Interviewer: How does a binder cover a greasy helical patch when acidic loops lie right beside it? That is the problem posed by this site on a response regulatory domain-containing protein, and the binder is a nanobody.

The target: MDHVDHVMIVDDDREIRALAGNFLKKNGLAVTLAADGRQMRSLLESLSVDLIVLDIMMPGDDGLVLCRELRSGKPRRIPLLLLTARSDDMDRVIGLEMGADDYLVKPFSVIELLARLQALVRREPAGTTRLS

The starting nanobody: QVQLVETGGGLVQAGGSLRLSCVASGGTFSIDAMGWFRQAPGKERDFVAGIIWSSGKTYYQDSVKGRFTISRDNAKNTVYLQMNSLKPEDTAVYYCKAIITYPSRPPRLARVWGRGTLVTVSS

The two are predicted to dock like this:
């Protein structure tokens, strides 16, 4: 029985959440949407997710603060892909130093998003590539 | 309330060198990262180099690797950019950027820019 990988998308832009979410669902992923850090924290208390896509530049909770939270505390480490603006190369760099696994610059194609998420899923804890 | 002040810009001949400095000051804060961006006339502001404050790890735009060196002085809250082998295409206004954290509950992150310093490289 194959597992369905579950992605959480954290972005304050409703249209980005819908477009990316619908595309990923059509391509075999389960998707949960969060509009901000409060929703992200609440959903993670009750849901198990395999990956997180996190927009750095959100109103309210700063995405770098959320990145720091996701990498501190609990032992479970969820793969993390950051969404960044082209003009914020320093935010991208510090996010990677804080432990983000990859990044993607806005604007992005949903095809590129899927490819990066699939690469992160293939990085199992022992470095084993999954084959089906 | 943190302010960044750049110094060290000026006119230099191609092949020459300049050293830029940027001091962060104003109240109580910690520095997460500092770096340099540049903007040539009619172009977007581009990343040049960055340094992670805690680790000292550095990052460079490809076009400046081997010619530019970023460094820091933790005690002075200062970042430096040593620019060697300068070319006319390096002509730009150079801006300092800092990512800082104010010690509040919860901690508040801020992104701060300097006013810029002009670097002109003549052929």
């Amino acid at each position: 029985m194959d597992h369905v990988d579950h992605v959480m998308i954290v972005d304050d832009d409703r249209e980005i959440r819908a477009l990316a979410g619908n595309f990923l669902k059509k391509n075999g992923l389960a998707v949960t949407l969060a509009a901000d850090g409060r929703q992200m924290r609440s959903l993670l208390e009750s849901l198990s997710v395999d990956l997180i896509v996190l927009d750095i530049m959100m109103p309210g909770d700063d995405g770098l603060v959320l990145c720091r939270e996701l990498r501190s505390g609990k032992p479970r480490r969820i793969p993390l892909l950051l969404l960044t603006a082209r003009s914020d190369d320093m935010d991208r760099v510090i996010g990677l130093e804080m432990g983000a696994d990859d990044y993607l610059v806005k604007p992005f194609s949903v095809i590129e998003l899927l490819a990066r998420l699939q690469a992160l899923v293939r990085r199992e804890p022992a470095g084993t590539t999954r084959l089906s | 309330q943190v302010q960044l002040v750049e110094t060290g810009g000026g006119l230099v001949q191609a092949g020459g060198s300049l050293r830029l400095s940027c001091v962060a000051s104003g109240g109580t804060f910690s520095i997460d990262a500092m770096g340099w961006f540049r903007q040539a006339p009619g172009k977007e502001r581009d990343f040049v180099a960055g340094i992670i404050w805690s680790s000292g790890k550095t990052y460079y735009q490809d076009s400046v690797k081997g010619r530019f060196t970023i460094s820091r002085d933790n005690a002075k809250n200062t970042v430096y950019l040593q620019m060697n082998s300068l070319k006319p295409e390096d002509t730009a206004v150079y801006y300092c950027k800092a990512i800082i954290t104010y010690p509040s509950r919860p901690p508040r992150l801020a992104r701060v820019w300097g006013r810029g310093t002009l670097v002109t490289v003549s052929s």

Designer: It has to suit both kinds of chemistry at once. All structures and binding outcomes here are computer predictions, not measurements. Numbering runs sequentially along each chain, rather than by an antibody scheme.

Interviewer: Take arginine 111 to histidine, in CDR3. The arginine lies against the target's Met57 and forms salt bridges with Asp62 and Asp91.

Designer: That variant ranks far lower than the start, with no reliable binding pose. Histidine is shorter and mostly neutral, so it probably cannot bridge those aspartates.

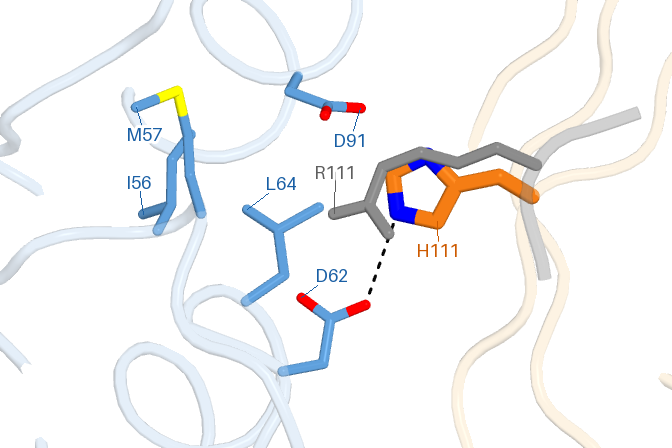
Arginine 111 to histidine near the target's Met57, Asp62 and Asp91, with the old side chain gray, the new one orange and target residues blue. Only one of the repeated predictions is pictured each time, with dashes for its possible hydrogen bonds; the text counts only contacts that most of the models share.

Interviewer: What about methionine 34 to isoleucine, in CDR1? It only grazes the target's Met90.

Designer: The ranking hardly moves, so methionine stays. Isoleucine makes the same glancing contact, suggesting that neither contributes much.

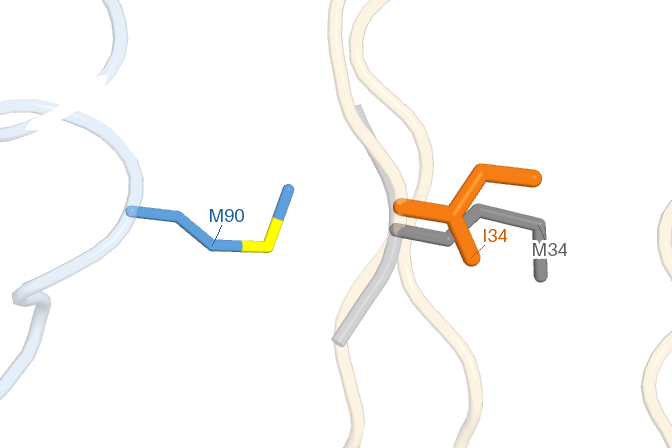
Methionine 34 to isoleucine, with the target's Met90.

Interviewer: In CDR2, the tyrosine rests on the target's Val93 and hydrogen-bonds to Glu97. How does tyrosine 59 to arginine fare?

Designer: It scores below the start, and its placement becomes uncertain. Arginine could pair with glutamate, but likely makes a poor substitute for a ring that covers valine while presenting a hydroxyl.

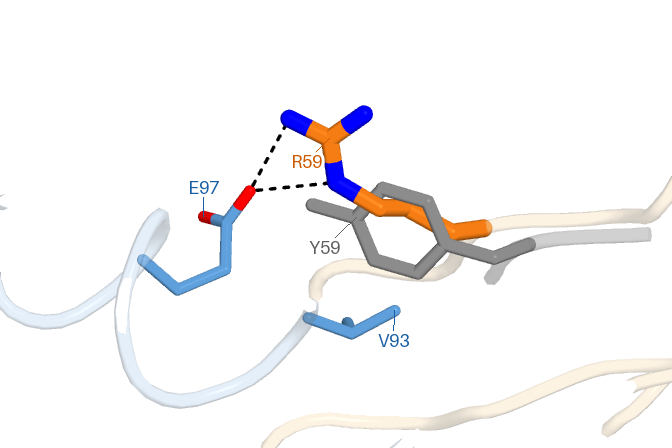
Tyrosine 59 to arginine, with the target's Val93 and Glu97.

Interviewer: And proline 107 to arginine? This CDR3 proline has no consistent contact with the target.

Designer: It ranks higher and becomes the running best. Arg107 forms salt bridges with the target's Asp61 and Glu69, and its backbone hydrogen-bonds to that of Asp62, something proline cannot do as a donor. These gains apparently outweigh the like charge of the target's nearby Arg41. Elsewhere, the binder's Ala33 picks up Ile94, while its Asp32 loses packing on Ile94 and its Ile52 leaves Val93.

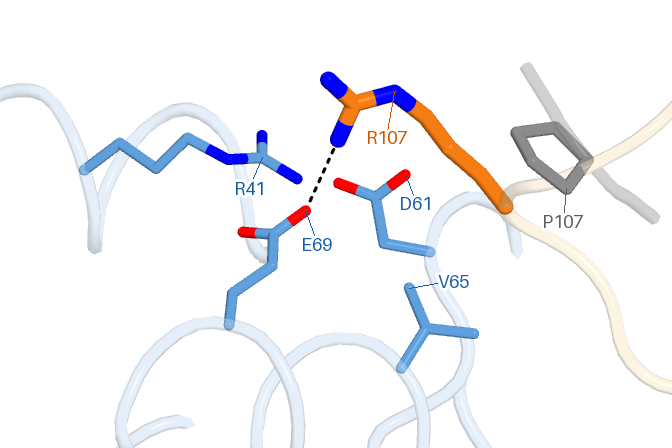
Proline 107 to arginine, with the old binder laid onto the new pose beside the target's Arg41, Asp61, Val65 and Glu69.

Interviewer: Consider lysine 57 to arginine, in CDR2, where the lysine forms a salt bridge with the target's Glu97.

Designer: It scores level with the running best and is not kept. Arginine preserves that bridge, so either positive side chain seems adequate, although the binder's Arg107 loses its bridge to Asp61.

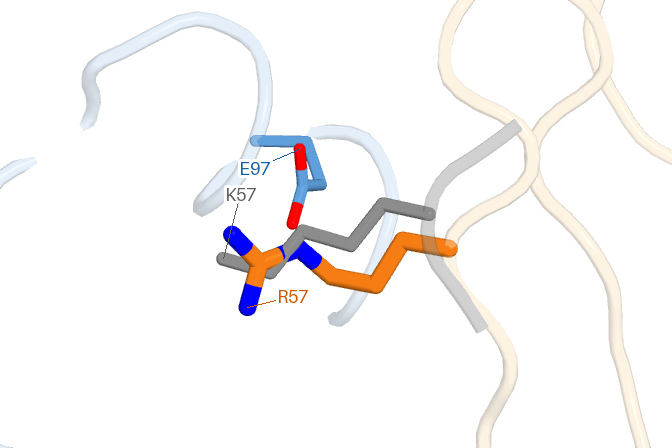
Lysine 57 to arginine, with the target's Glu97.

Interviewer: What happens with arginine 111 to asparagine, at the binder's contact with Met57, Asp62 and Asp91?

Designer: The variant falls far below the running best and has no dependable pose. Asparagine can donate hydrogen bonds, but lacks the reach and charge that these carboxylates probably require.

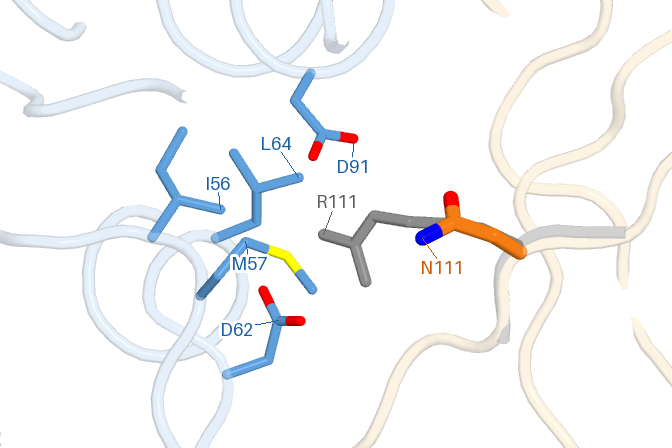
Arginine 111 to asparagine, laid onto the earlier design's pose near the target's Met57, Asp62 and Asp91.

Interviewer: And arginine 111 to isoleucine, facing that same methionine and pair of aspartates?

Designer: It too ranks far lower, without a settled pose. Isoleucine might suit methionine, but offers the acids nothing. Together, the replacements here suggest that neither polarity nor hydrophobic bulk stands in for a long, positive side chain.

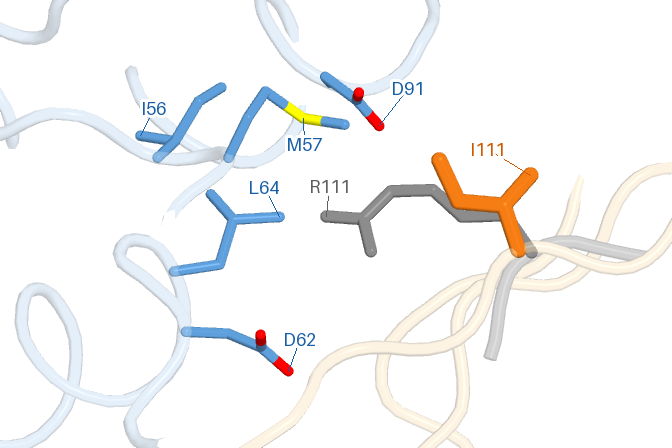
Arginine 111 to isoleucine near the target's Met57, Asp62 and Asp91.

Interviewer: How about isoleucine 52 to proline? This CDR2 residue sits against the target's Ile94 and Glu97.

Designer: The two rank about equally, and isoleucine stays. Proline touches Val93 instead of Ile94 and keeps Glu97, to which the binder's Ser55 now hydrogen-bonds. That looks like an even trade.

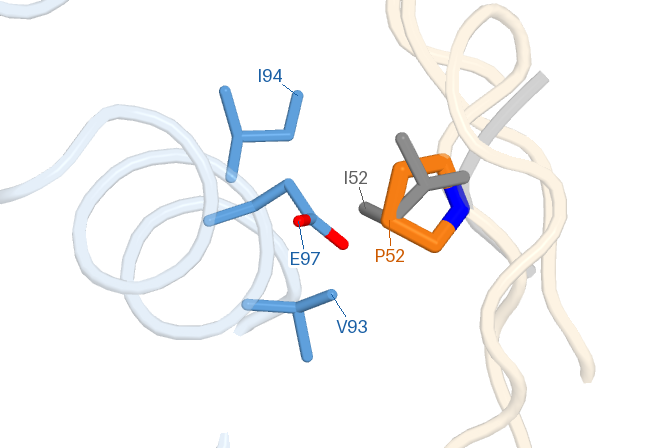
Isoleucine 52 to proline, with the target's Val93, Ile94 and Glu97.

Interviewer: In CDR3, a leucine nestles against the target's Asp62, Leu64 and Val65. What does leucine 109 to serine do?

Designer: It scores far below the running best, and no convincing pose emerges. Small, polar serine presumably leaves the hydrophobic surface of Leu64 and Val65 uncovered.

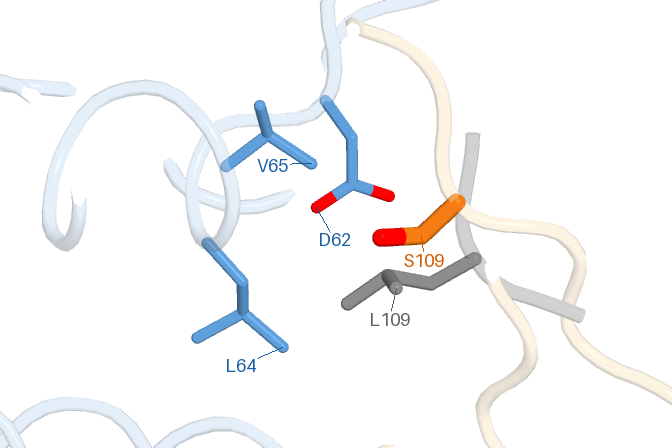
Leucine 109 to serine, with the target's Asp62, Leu64 and Val65.

Interviewer: Also in CDR3, there is isoleucine 99 to glycine. The isoleucine contacts the target's Met90 and Ile94.

Designer: That ranks lower. Glycine makes no lasting contact, and the binder's Leu109 loses Val65, though its Ile52 regains Val93. Removing the side chain probably leaves a gap and loosens the loop.

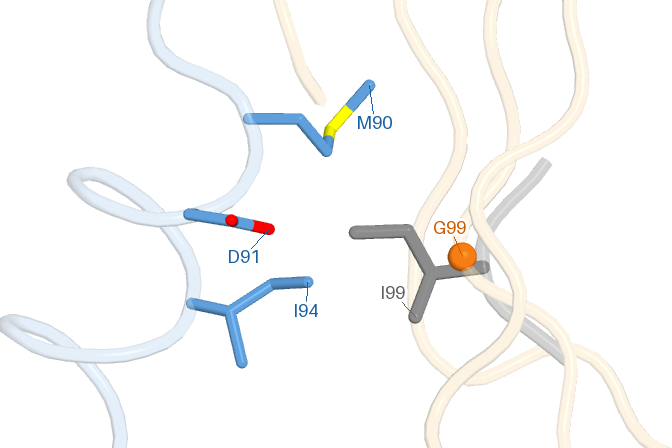
Isoleucine 99 to glycine, with the target's Met90, Asp91 and Ile94.

Interviewer: What of alanine 33 to methionine, in CDR1, where alanine touches the target's Ile94?

Designer: This variant scores above the running best and takes its place. Met33 spreads across the target's Met90, Val93 and Ile94. Its flexible, nonpolar chain likely fills space that alanine leaves open, enough to offset the lost bridge between the binder's Arg107 and Glu69.

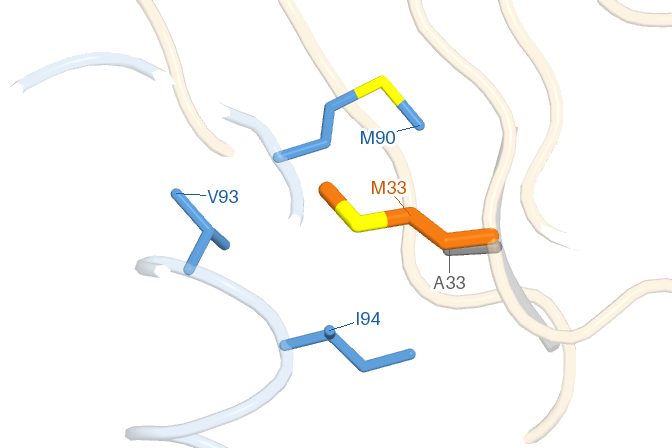
Alanine 33 to methionine, with the target's Met90, Val93 and Ile94.

Interviewer: Nearby is glycine 35 to glutamate. The glycine just brushes the target's Met90.

Designer: It ranks far lower, with no trustworthy pose. So faint a contact does not explain that by itself. Glutamate may be too large for the space, or be repelled by the target's Asp88 and Asp89.

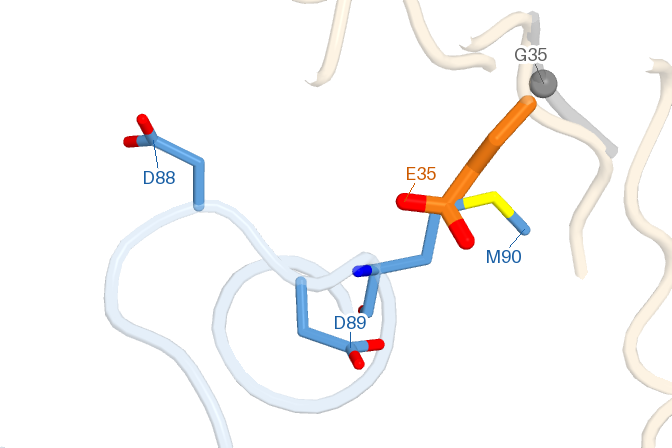
Glycine 35 to glutamate, laid onto the earlier design's pose near the target's Asp88, Asp89 and Met90.

Interviewer: And aspartate 32 to tryptophan, in CDR1? The aspartate starts out in a salt bridge with the target's Arg68, but by now only skims Arg68 and Ile94.

Designer: It ranks higher and is carried forward. Trp32 lies against the target's Leu64, Val65, Arg68, Ile94 and Met98, while the binder's Ile52 loses Glu97. The broad ring probably buries a largely nonpolar surface between helices, at little cost because the old bridge has already faded.

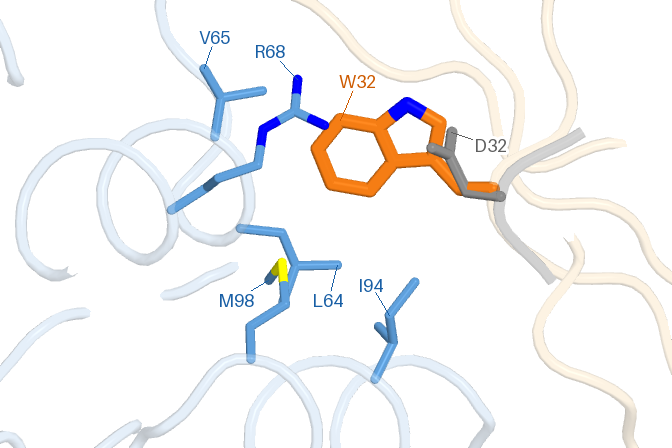
Aspartate 32 to tryptophan, with the target's Leu64, Val65, Arg68, Ile94 and Met98.

Interviewer: How does isoleucine 52 to lysine compare, with the isoleucine now touching just the target's Ile94?

Designer: It scores below the running best, despite a new salt bridge to Glu97. Lysine gives up Ile94, and the binder's Lys57 already pairs with that glutamate. Since proline is tolerated here, a compact nonpolar contact seems more useful than another charge.

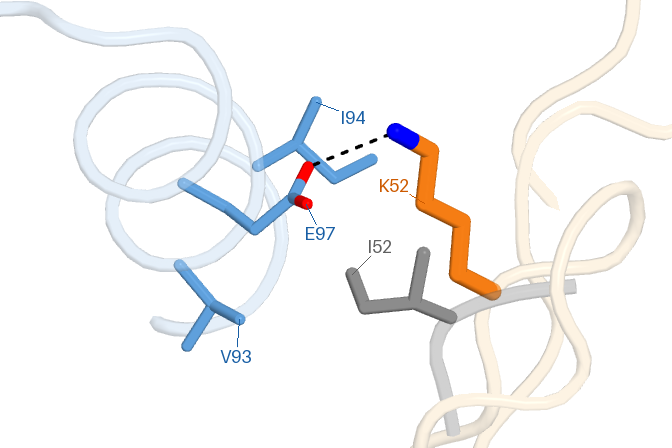
Isoleucine 52 to lysine, with the target's Val93, Ile94 and Glu97.

Interviewer: What about methionine 33 to proline? The methionine covers the target's Met90, Val93 and Ile94.

Designer: Proline ranks lower. It keeps Met90 and Ile94 but misses Val93, and the binder's Phe47 loses Met90. Like alanine, it is probably too short to span the patch.

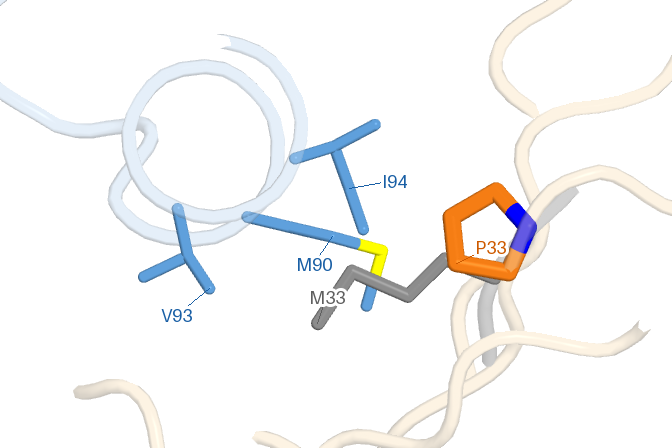
Methionine 33 to proline, with the target's Met90, Val93 and Ile94.

Interviewer: Which design comes out best overall?

Designer: The one combining proline 107 to arginine, alanine 33 to methionine and aspartate 32 to tryptophan. It ranks far higher than the start, with a confidently predicted interface in which Arg107 again bridges to the target's Glu69.

Its sequence: QVQLVETGGGLVQAGGSLRLSCVASGGTFSIWMMGWFRQAPGKERDFVAGIIWSSGKTYYQDSVKGRFTISRDNAKNTVYLQMNSLKPEDTAVYYCKAIITYPSRPRRLARVWGRGTLVTVSS

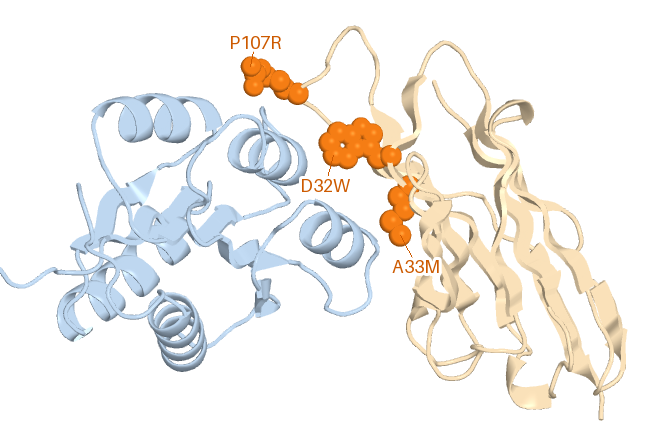
The whole final complex, with the target pale blue, the binder pale orange and side chains that differ from the start as orange spheres.

Interviewer: So what does this target want from a binder?

Designer: The predictions favor generous nonpolar cover over its helices. On the binder, that means a broad aromatic at 32, a long hydrophobe at 33, and Ile99 and Leu109, together covering the target's Leu64, Val65, Met90, Val93, Ile94 and Met98. Framework residues Phe37 and Phe47 also touch Met90, though no variant tests them.

For the target's acids, they favor long, positive side chains: the binder's Arg111 above all, at Asp62 and Asp91, then Arg107 by Asp61 and Glu69, and lysine or arginine at 57 for Glu97. They disfavor shortening 33, 99 or 109, putting glutamate at 35, removing the charge at 111, or trading nonpolar contact at 52 or 59 for a positive charge, even with an acid close by.